The target is a zinc finger DksA/TraR C4-type domain-containing protein from Gammaproteobacteria.

Target sequence: MPAEAELTSAEIKELFDLLLSKREMLESQLSESRDALKPVALDQTLQGRVSRMDAIQQQGVAVSAHKHTSTTLQKVASALKRFETQEFGYCRKCEEPIGYGRLKAQPESALCLSCQSSLDNQ

Starting nanobody, numbered sequentially along its chain: EVQLVESGGGLVQPGGSLTLSCAASGFTFSSYTMAWYRQAPGKKRELVAYIFANDLELYMKSVKGRFTISRDNAKNSVYLQMNSLRAEDTAVYYCAAGSRREPEEYWGQGTLVTVSS

The two are predicted to dock like this:
Amino acid sequence: MPAEAELTSAEIKELFDLLLSKREMLESQLSESRDALKPVALDQTLQGRVSRMDAIQQQGVAVSAHKHTSTTLQKVASALKRFETQEFGYCRKCEEPIGYGRLKAQPESALCLSCQSSLDNQ
Amino acid sequence: EVQLVESGGGLVQPGGSLTLSCAASGFTFSSYTMAWYRQAPGKKRELVAYIFANDLELYMKSVKGRFTISRDNAKNSVYLQMNSLRAEDTAVYYCAAGSRREPEEYWGQGTLVTVSS
Repeated sequence: MPAEAELTSAEIKELFDLLLSKREMLESQLSESRDALKPVALDQTLQGRVSRMDAIQQQGVAVSAHKHTSTTLQKVASALKRFETQEFGYCRKCEEPIGYGRLKAQPESALCLSCQSSLDNQ
Repeated sequence: EVQLVESGGGLVQPGGSLTLSCAASGFTFSSYTMAWYRQAPGKKRELVAYIFANDLELYMKSVKGRFTISRDNAKNSVYLQMNSLRAEDTAVYYCAAGSRREPEEYWGQGTLVTVSS
């Protein structure tokens, strides 16, 4: 595969603004999802066909979504910190450019596609 | 020895303006990214703006459109023009320098900006 190009100044500005917008969105999502972490016990008196198992399953989905959002927010914060040392846009493992396309889709990425694939396979 | 010395802080009314300066010495200024950070009482230090060696400027959302960072490589200086100041801009402002090629960050001692009626 040919090496990815370095980011242009316009691309750096775009991705920085994208990270800031994504941080704001994720912080809002975490604030909105806090009620989903409350215990299920208050709804045990159910009318009709809704069961305790359905309520426990719904809370499990909400807890998983909250954790994913929190993890992604941590990655966004780390990406913003990489601007402090001019490391943004470079893979933390191989130090080659990550590339605009990957960063446009997922600006919080710390690894290029190759290094991320290697890590995912062990 | 690396030195970053901030100046220009003070007391200003809301809606007012202030210009901060940072004089640098002891490193190749023109090859470094320069930044302003601020720390309000009881809060974590936060980025305000960067200016890269190629004059690219990046701003946090809270200051974009109100603050302007600039650099003068002939004077080894970086500036922060702050307009339309608000109470929440009250903080100690720090000048910082960094480079991808070196692990060390350099920091100034800070200058206090107070925005109050």

All structures and outcomes here come from comparing computer predictions, and none has been measured.

What happens with Y50V, N54S and L58Y in the binder's CDR2? Y50 rests on target F16, F83 and E84 and hydrogen-bonds to the E84 backbone. N54 grazes target S9, and L58 lies against target K13, F16 and F83.

Result: The variant underperforms the starting design, the initial reference, in silico and cannot be placed reliably. Shrinking one side chain and enlarging another may spoil the fit around the target's two phenylalanines.

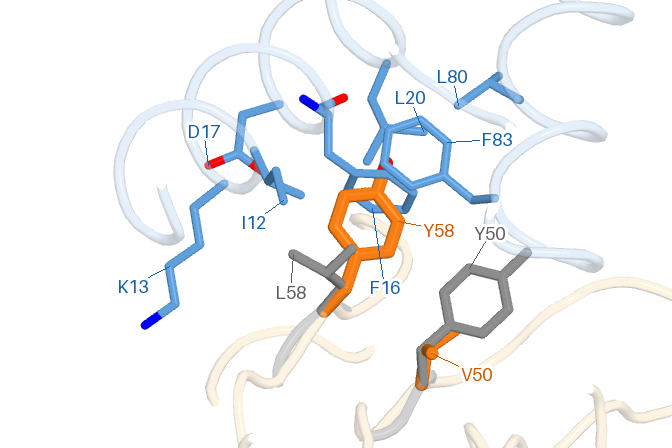
L58Y and Y50V are overlaid on the reference pose near target F16 and F83, with old side chains gray, new ones orange and target residues blue. Here and below, any dashes link polar atoms that lie close in one sampled model; some don't hold up in repeat predictions, and the text doesn't count them.

How do T33V, Y50P, S99R and R100N fare together? In CDR1, T33 hydrogen-bonds to target Q86, while Y50 covers target F16, F83 and E84. In CDR3, S99 brushes target T85 and R100 leans on target Q86 and Y90.

Result: They underperform in silico, with no dependable pose. Valine lacks threonine's hydroxyl, and proline removes an aromatic ring while constraining the backbone, so either could contribute.

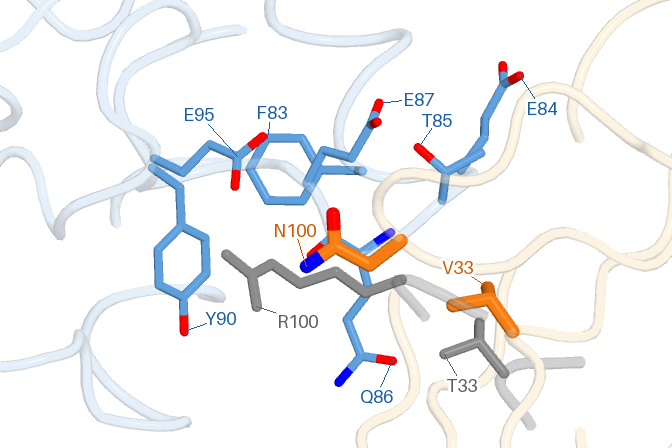
R100N and T33V appear beside target Q86 and Y90.

What does Y59N do alone? This CDR2 tyrosine only skims target F16 and L20.

Result: It underperforms the reference in silico, and its placement is uncertain. Such faint contacts do not explain the loss; the tyrosine may support the nanobody's own structure.

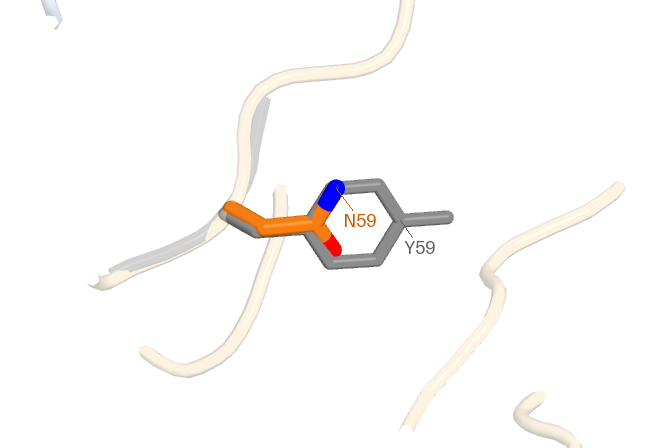
Y59N is shown with no target residue close enough to draw.

What about L56T, L58Y and Y59L? In CDR2, L56 sits against target S9, I12 and K13, and L58 against target K13, F16 and F83. Y59 lies at the edge of the contact.

Result: In silico, the combination underperforms and yields no trustworthy complex. A shorter, more polar threonine and a bulkier tyrosine may match the target helix less well than two leucines.

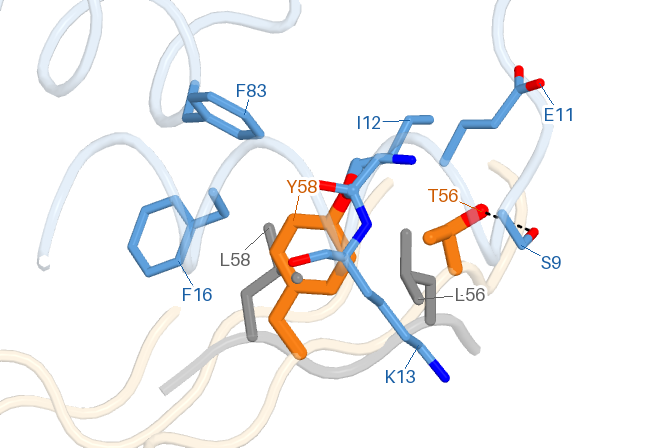
L58Y and L56T are drawn with target S9, I12, K13 and F16.

How does the binder respond to Y32G, E57Q and R100H? Y32 in CDR1 and E57 in CDR2 lightly touch target Q86 and K13, respectively. R100 rests on target Q86 and Y90.

Result: This variant underperforms in silico, without a clear binding position. Glycine may loosen CDR1, and histidine lacks arginine's reach and dependable charge, but their effects cannot be separated.

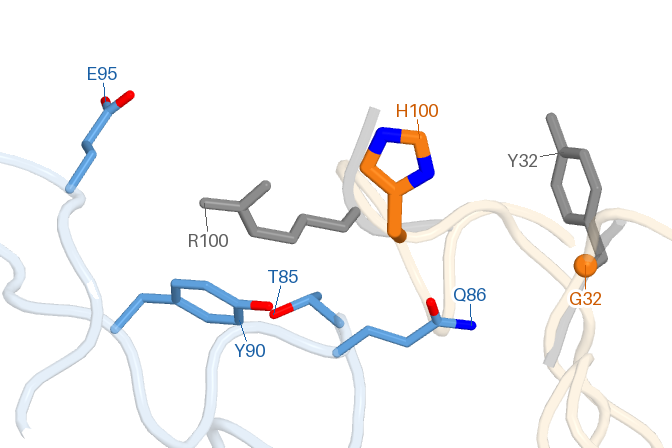
R100H and Y32G are laid onto the reference pose near target Q86, Y90 and E95.

What follows from S99T, at a CDR3 serine that just reaches target T85?

Result: The variant matches the reference in silico, more or less, and is not carried forward. Threonine only brushes target T85 and Q86, so its extra methyl group probably has little to do.

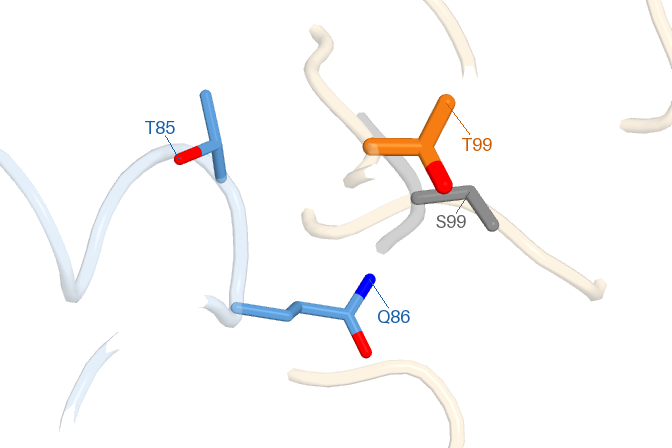
S99T is shown beside target T85 and Q86.

What is the effect of T33Q, L56H, E57K and R100N? T33 hydrogen-bonds to target Q86, and R100 contacts target Q86 and Y90. L56 lies along target S9, I12 and K13, with E57 grazing that lysine.

Result: The set underperforms in silico, and its contacts cannot be read with confidence. Changes around target Q86 and the loss of a nonpolar leucine are both plausible causes.

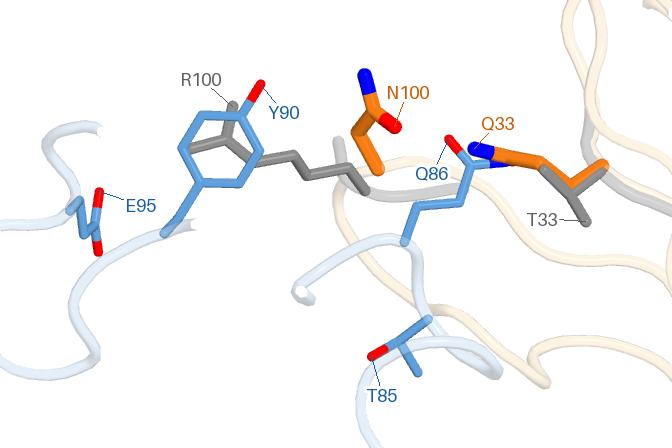
R100N and T33Q are superimposed on the reference pose near target Q86 and Y90.

How does L58W fare by itself? The binder's leucine nestles against target K13, F16 and F83.

Result: Tryptophan underperforms leucine in silico, leaving no reliable pose. Both are hydrophobic, so the likely problem is shape, with a large, rigid ring system in a space suited to leucine.

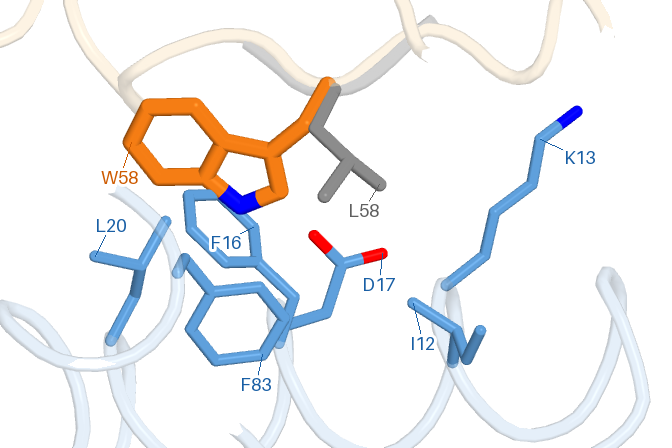
L58W is overlaid on the reference pose among target K13, F16 and F83.

What comes of N54Y, E57R, S99T and R100P? The first three positions make glancing contacts with target S9, K13 and T85, respectively, while R100 lies on target Q86 and Y90.

Result: Together they underperform in silico, and no convincing arrangement emerges. S99T was neutral alone, which points toward the others, perhaps proline reshaping CDR3 as it replaces arginine.

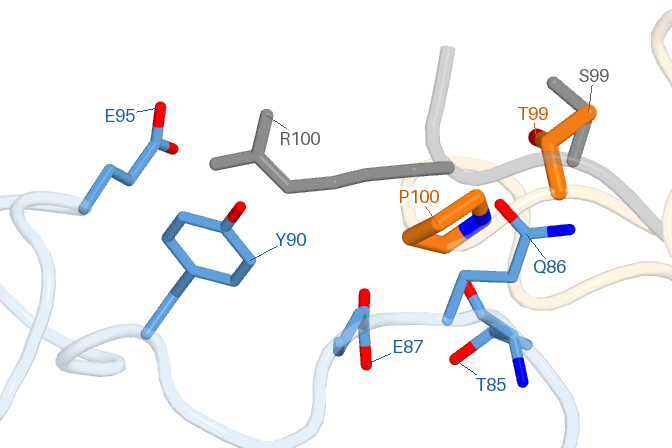
R100P and S99T are placed on the reference pose near target T85, Q86 and Y90.

What happens with G98S? This CDR3 glycine has no consistent contact with the target.

Result: The variant outperforms the start in silico and becomes the reference. S98 hydrogen-bonds to the backbone of target E84, and binder F52 gains contact with target F83. A small side chain seems to bridge a gap and may also steady the loop.

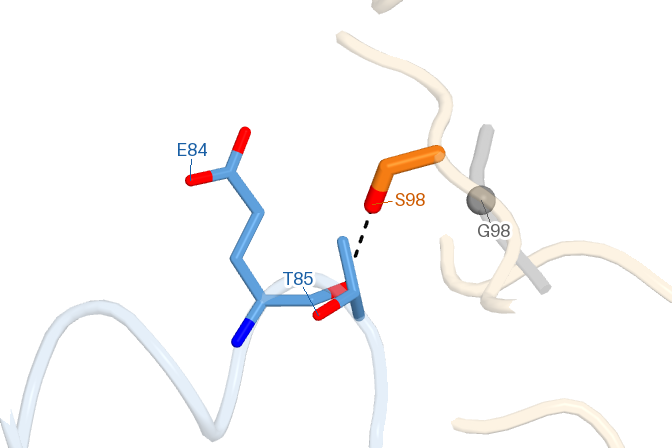
G98S appears next to target E84 and T85.

How do F52Y, S98A, S99T and E105R compare? In CDR2, F52 rests on target F83 and Q86. In CDR3, S98 bonds to the target E84 backbone, S99 grazes target T85, and E105 presses against the like-charged target E84.

Result: This variant outperforms the reference by a wide margin in silico and replaces it. R105 forms a salt bridge with target E84, and Y52 keeps the ring contacts while adding a hydrogen bond to the target F83 backbone. A98 touches target E84, binder T33 gains packing and a hydrogen bond to that residue's backbone, and T99 stays peripheral. Turning repulsion into attraction and adding a hydroxyl probably help, though neither is isolated here.

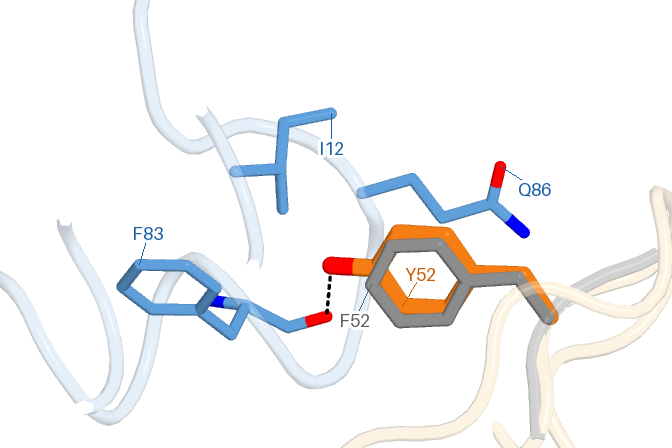
F52Y is drawn with target I12, F83 and Q86.

What do A53P, A98S and T99S do together? A53 in CDR2 skims target Q86, A98 sits against target E84, and T99 scarcely meets target T85.

Result: They outperform the reference in silico, and all three are carried forward. P53 settles against target Q86, S98 both packs against and hydrogen-bonds to target E84, and S99 remains marginal. The gain may come from the restored hydroxyl, from proline filling space and stiffening CDR2, or both.

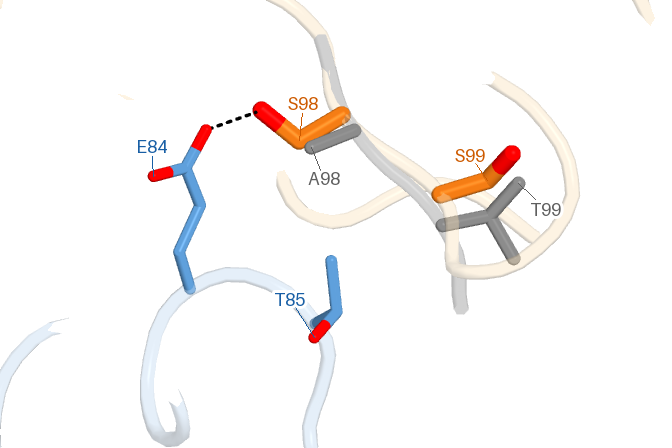
A98S and T99S are shown alongside target E84 and T85.

What about S31A, Y52W, L58T and S99R? S31 in CDR1 and S99 lightly touch target Q86 and T85, respectively. Y52 lies on target F83 and Q86 and bonds to the F83 backbone, while L58 meets target K13, F16 and F83.

Result: The variant underperforms severely in silico, with no credible placement. Tryptophan lacks tyrosine's hydroxyl and threonine offers less nonpolar surface than leucine, so the fit around target F83 may suffer twice.

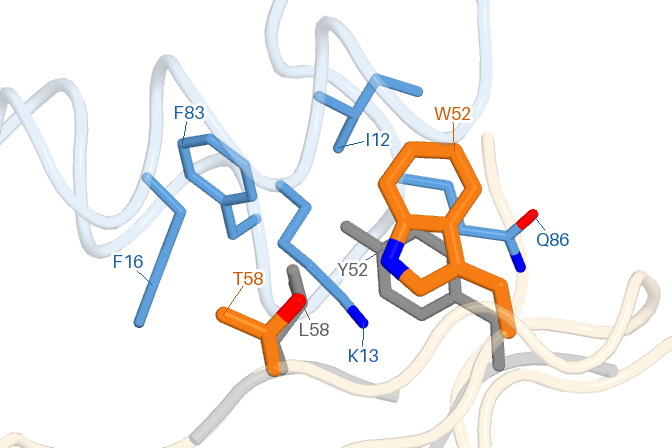
Y52W and L58T appear near target F16, F83 and Q86.

How does the design respond to E57W, L58Q, R100H and R105N? E57 grazes target K13, and L58 contacts target K13, F16 and F83. In this reference, R100 forms salt bridges with target E87 and E95, and R105 with target E84.

Result: In silico it underperforms by a large margin, and the pose is unresolved. Removing both arginines probably sacrifices charge pairing, while glutamine brings a polar group to a hydrophobic patch.

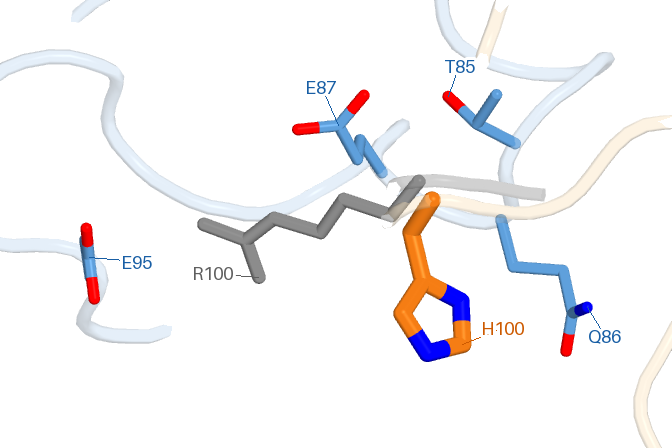
R100H is overlaid on the reference pose near target E87 and E95.

What does Y52R do alone? The binder's tyrosine packs against target F83 and Q86 and hydrogen-bonds to the F83 backbone.

Result: Arginine greatly underperforms tyrosine in silico. It keeps the backbone bond and touches target I12 and Q86, but no longer packs against F83. Binder S98 loses its contacts with target E84, although binder Y37 gains a hydrogen bond there. A flexible, charged chain appears to be a poor substitute for the ring.

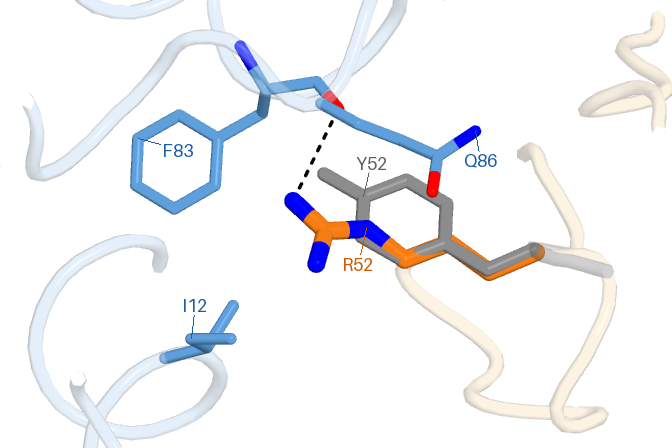
Y52R is shown among target I12, F83 and Q86.

How does Y52Q fare, replacing the same tyrosine on target F83 and Q86?

Result: It underperforms the reference in silico, though less than arginine does. Q52 retains the backbone bond and the contact with target Q86 but loses the F83 packing. Binder T33 loses its hydrogen bond to target Q86, while binder Y50 gains one to target E84. The backbone bond apparently cannot make up for the missing ring.

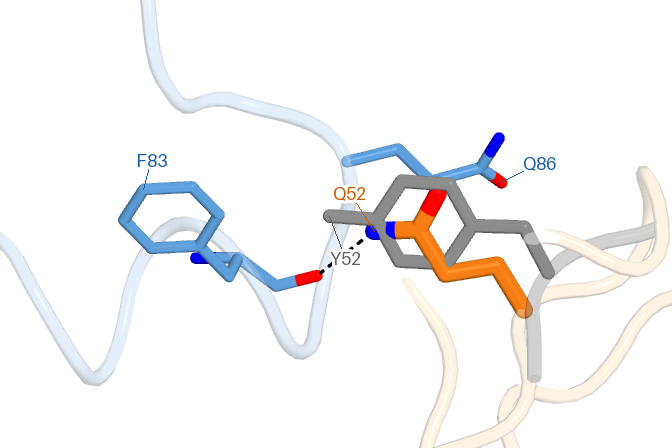
Y52Q is drawn beside target F83 and Q86.

What is the effect of S98G? The binder's serine rests against target E84 and hydrogen-bonds to it.

Result: This single substitution underperforms sharply in silico. Glycine only skims target E84, T85 and Q86, and binder T33 loses its bond to the E84 backbone. New contacts from binder S31 to target Q86, and from binder R100 to target T85 and Y90, do not compensate. Serine likely helps hold the binder's loops around E84.

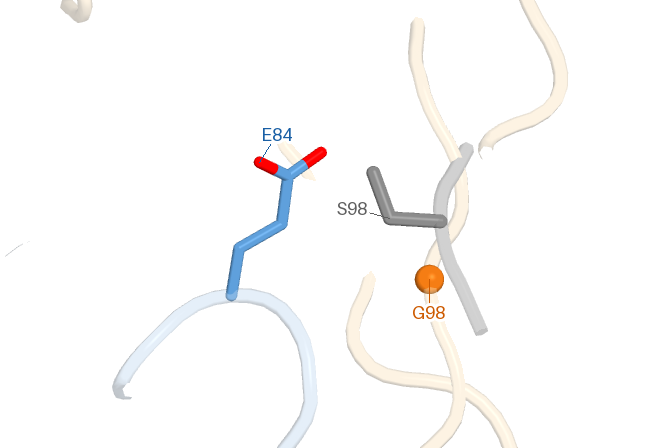
S98G appears next to target E84.

What comes of Y52F, L56I, S98G and R105S? Y52 bonds to the target F83 backbone and lies on F83 and Q86, while L56 meets target S9, I12 and K13. S98 and R105 hold target E84 through a hydrogen bond and a salt bridge.

Result: The combination underperforms heavily in silico. F52 touches target I12 and F83 without the hydrogen bond, I56 loses target I12, and G98 makes only faint contact. S105 and binder Y37 hydrogen-bond to target E84, but the salt bridge is gone. S98G alone causes a large loss, so the cost of the other substitutions is unclear.

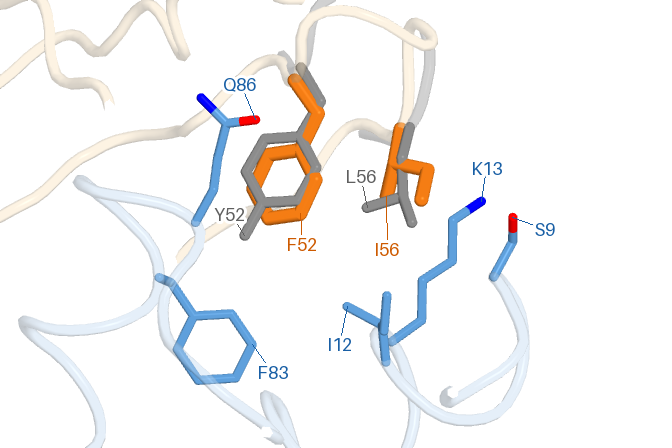
L56I and Y52F are shown with target S9, I12, K13 and F83.

The best design overall is the variant made with A53P, A98S and T99S. It differs from the start by F52Y, A53P, G98S and E105R, and far outperforms it in silico.

Its sequence is: EVQLVESGGGLVQPGGSLTLSCAASGFTFSSYTMAWYRQAPGKKRELVAYIYPNDLELYMKSVKGRFTISRDNAKNSVYLQMNSLRAEDTAVYYCAASSRREPERYWGQGTLVTVSS

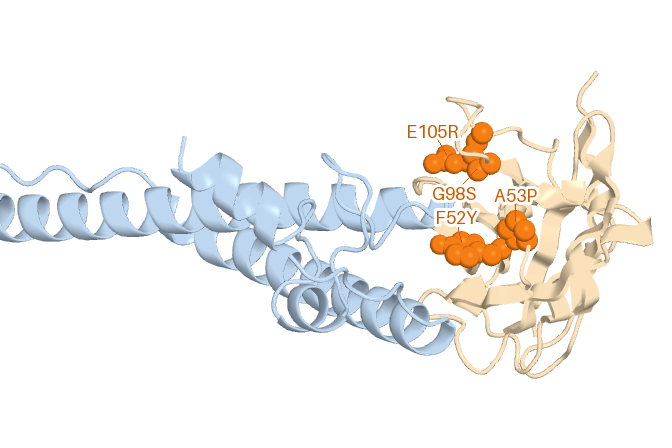
The whole final complex is shown with the target pale blue, the binder pale orange and side chains that differ from the start as orange spheres.

What does this target want from a binder? The predictions favor closely fitted nonpolar side chains over target I12, F16 and F83, supplied by binder Y50, L56 and L58. At binder position 52 they favor tyrosine, which combines ring packing with a hydrogen bond to the target F83 backbone. Framework residues extend the modelled interface, with binder M60 and K61 on target L20 and binder K64 paired with target D17, though no variant tests them.

Around the target's acidic residues, the predictions favor small hydrogen-bonding side chains and positive charge. Binder T33, S98 and R105 surround target E84, binder R100 pairs with target E87 and E95, and binder T33 and P53 meet the neighboring target Q86. Single substitutions support Y52, L58 and S98 most directly, along with keeping Y59 despite its faint contact. The evidence for the other tested positions comes from combined changes.

The predictions disfavor glycine at binder position 98, arginine or glutamine at 52, tryptophan at 58 and asparagine at 59. A negative charge at binder position 105, facing target E84, is probably best avoided too.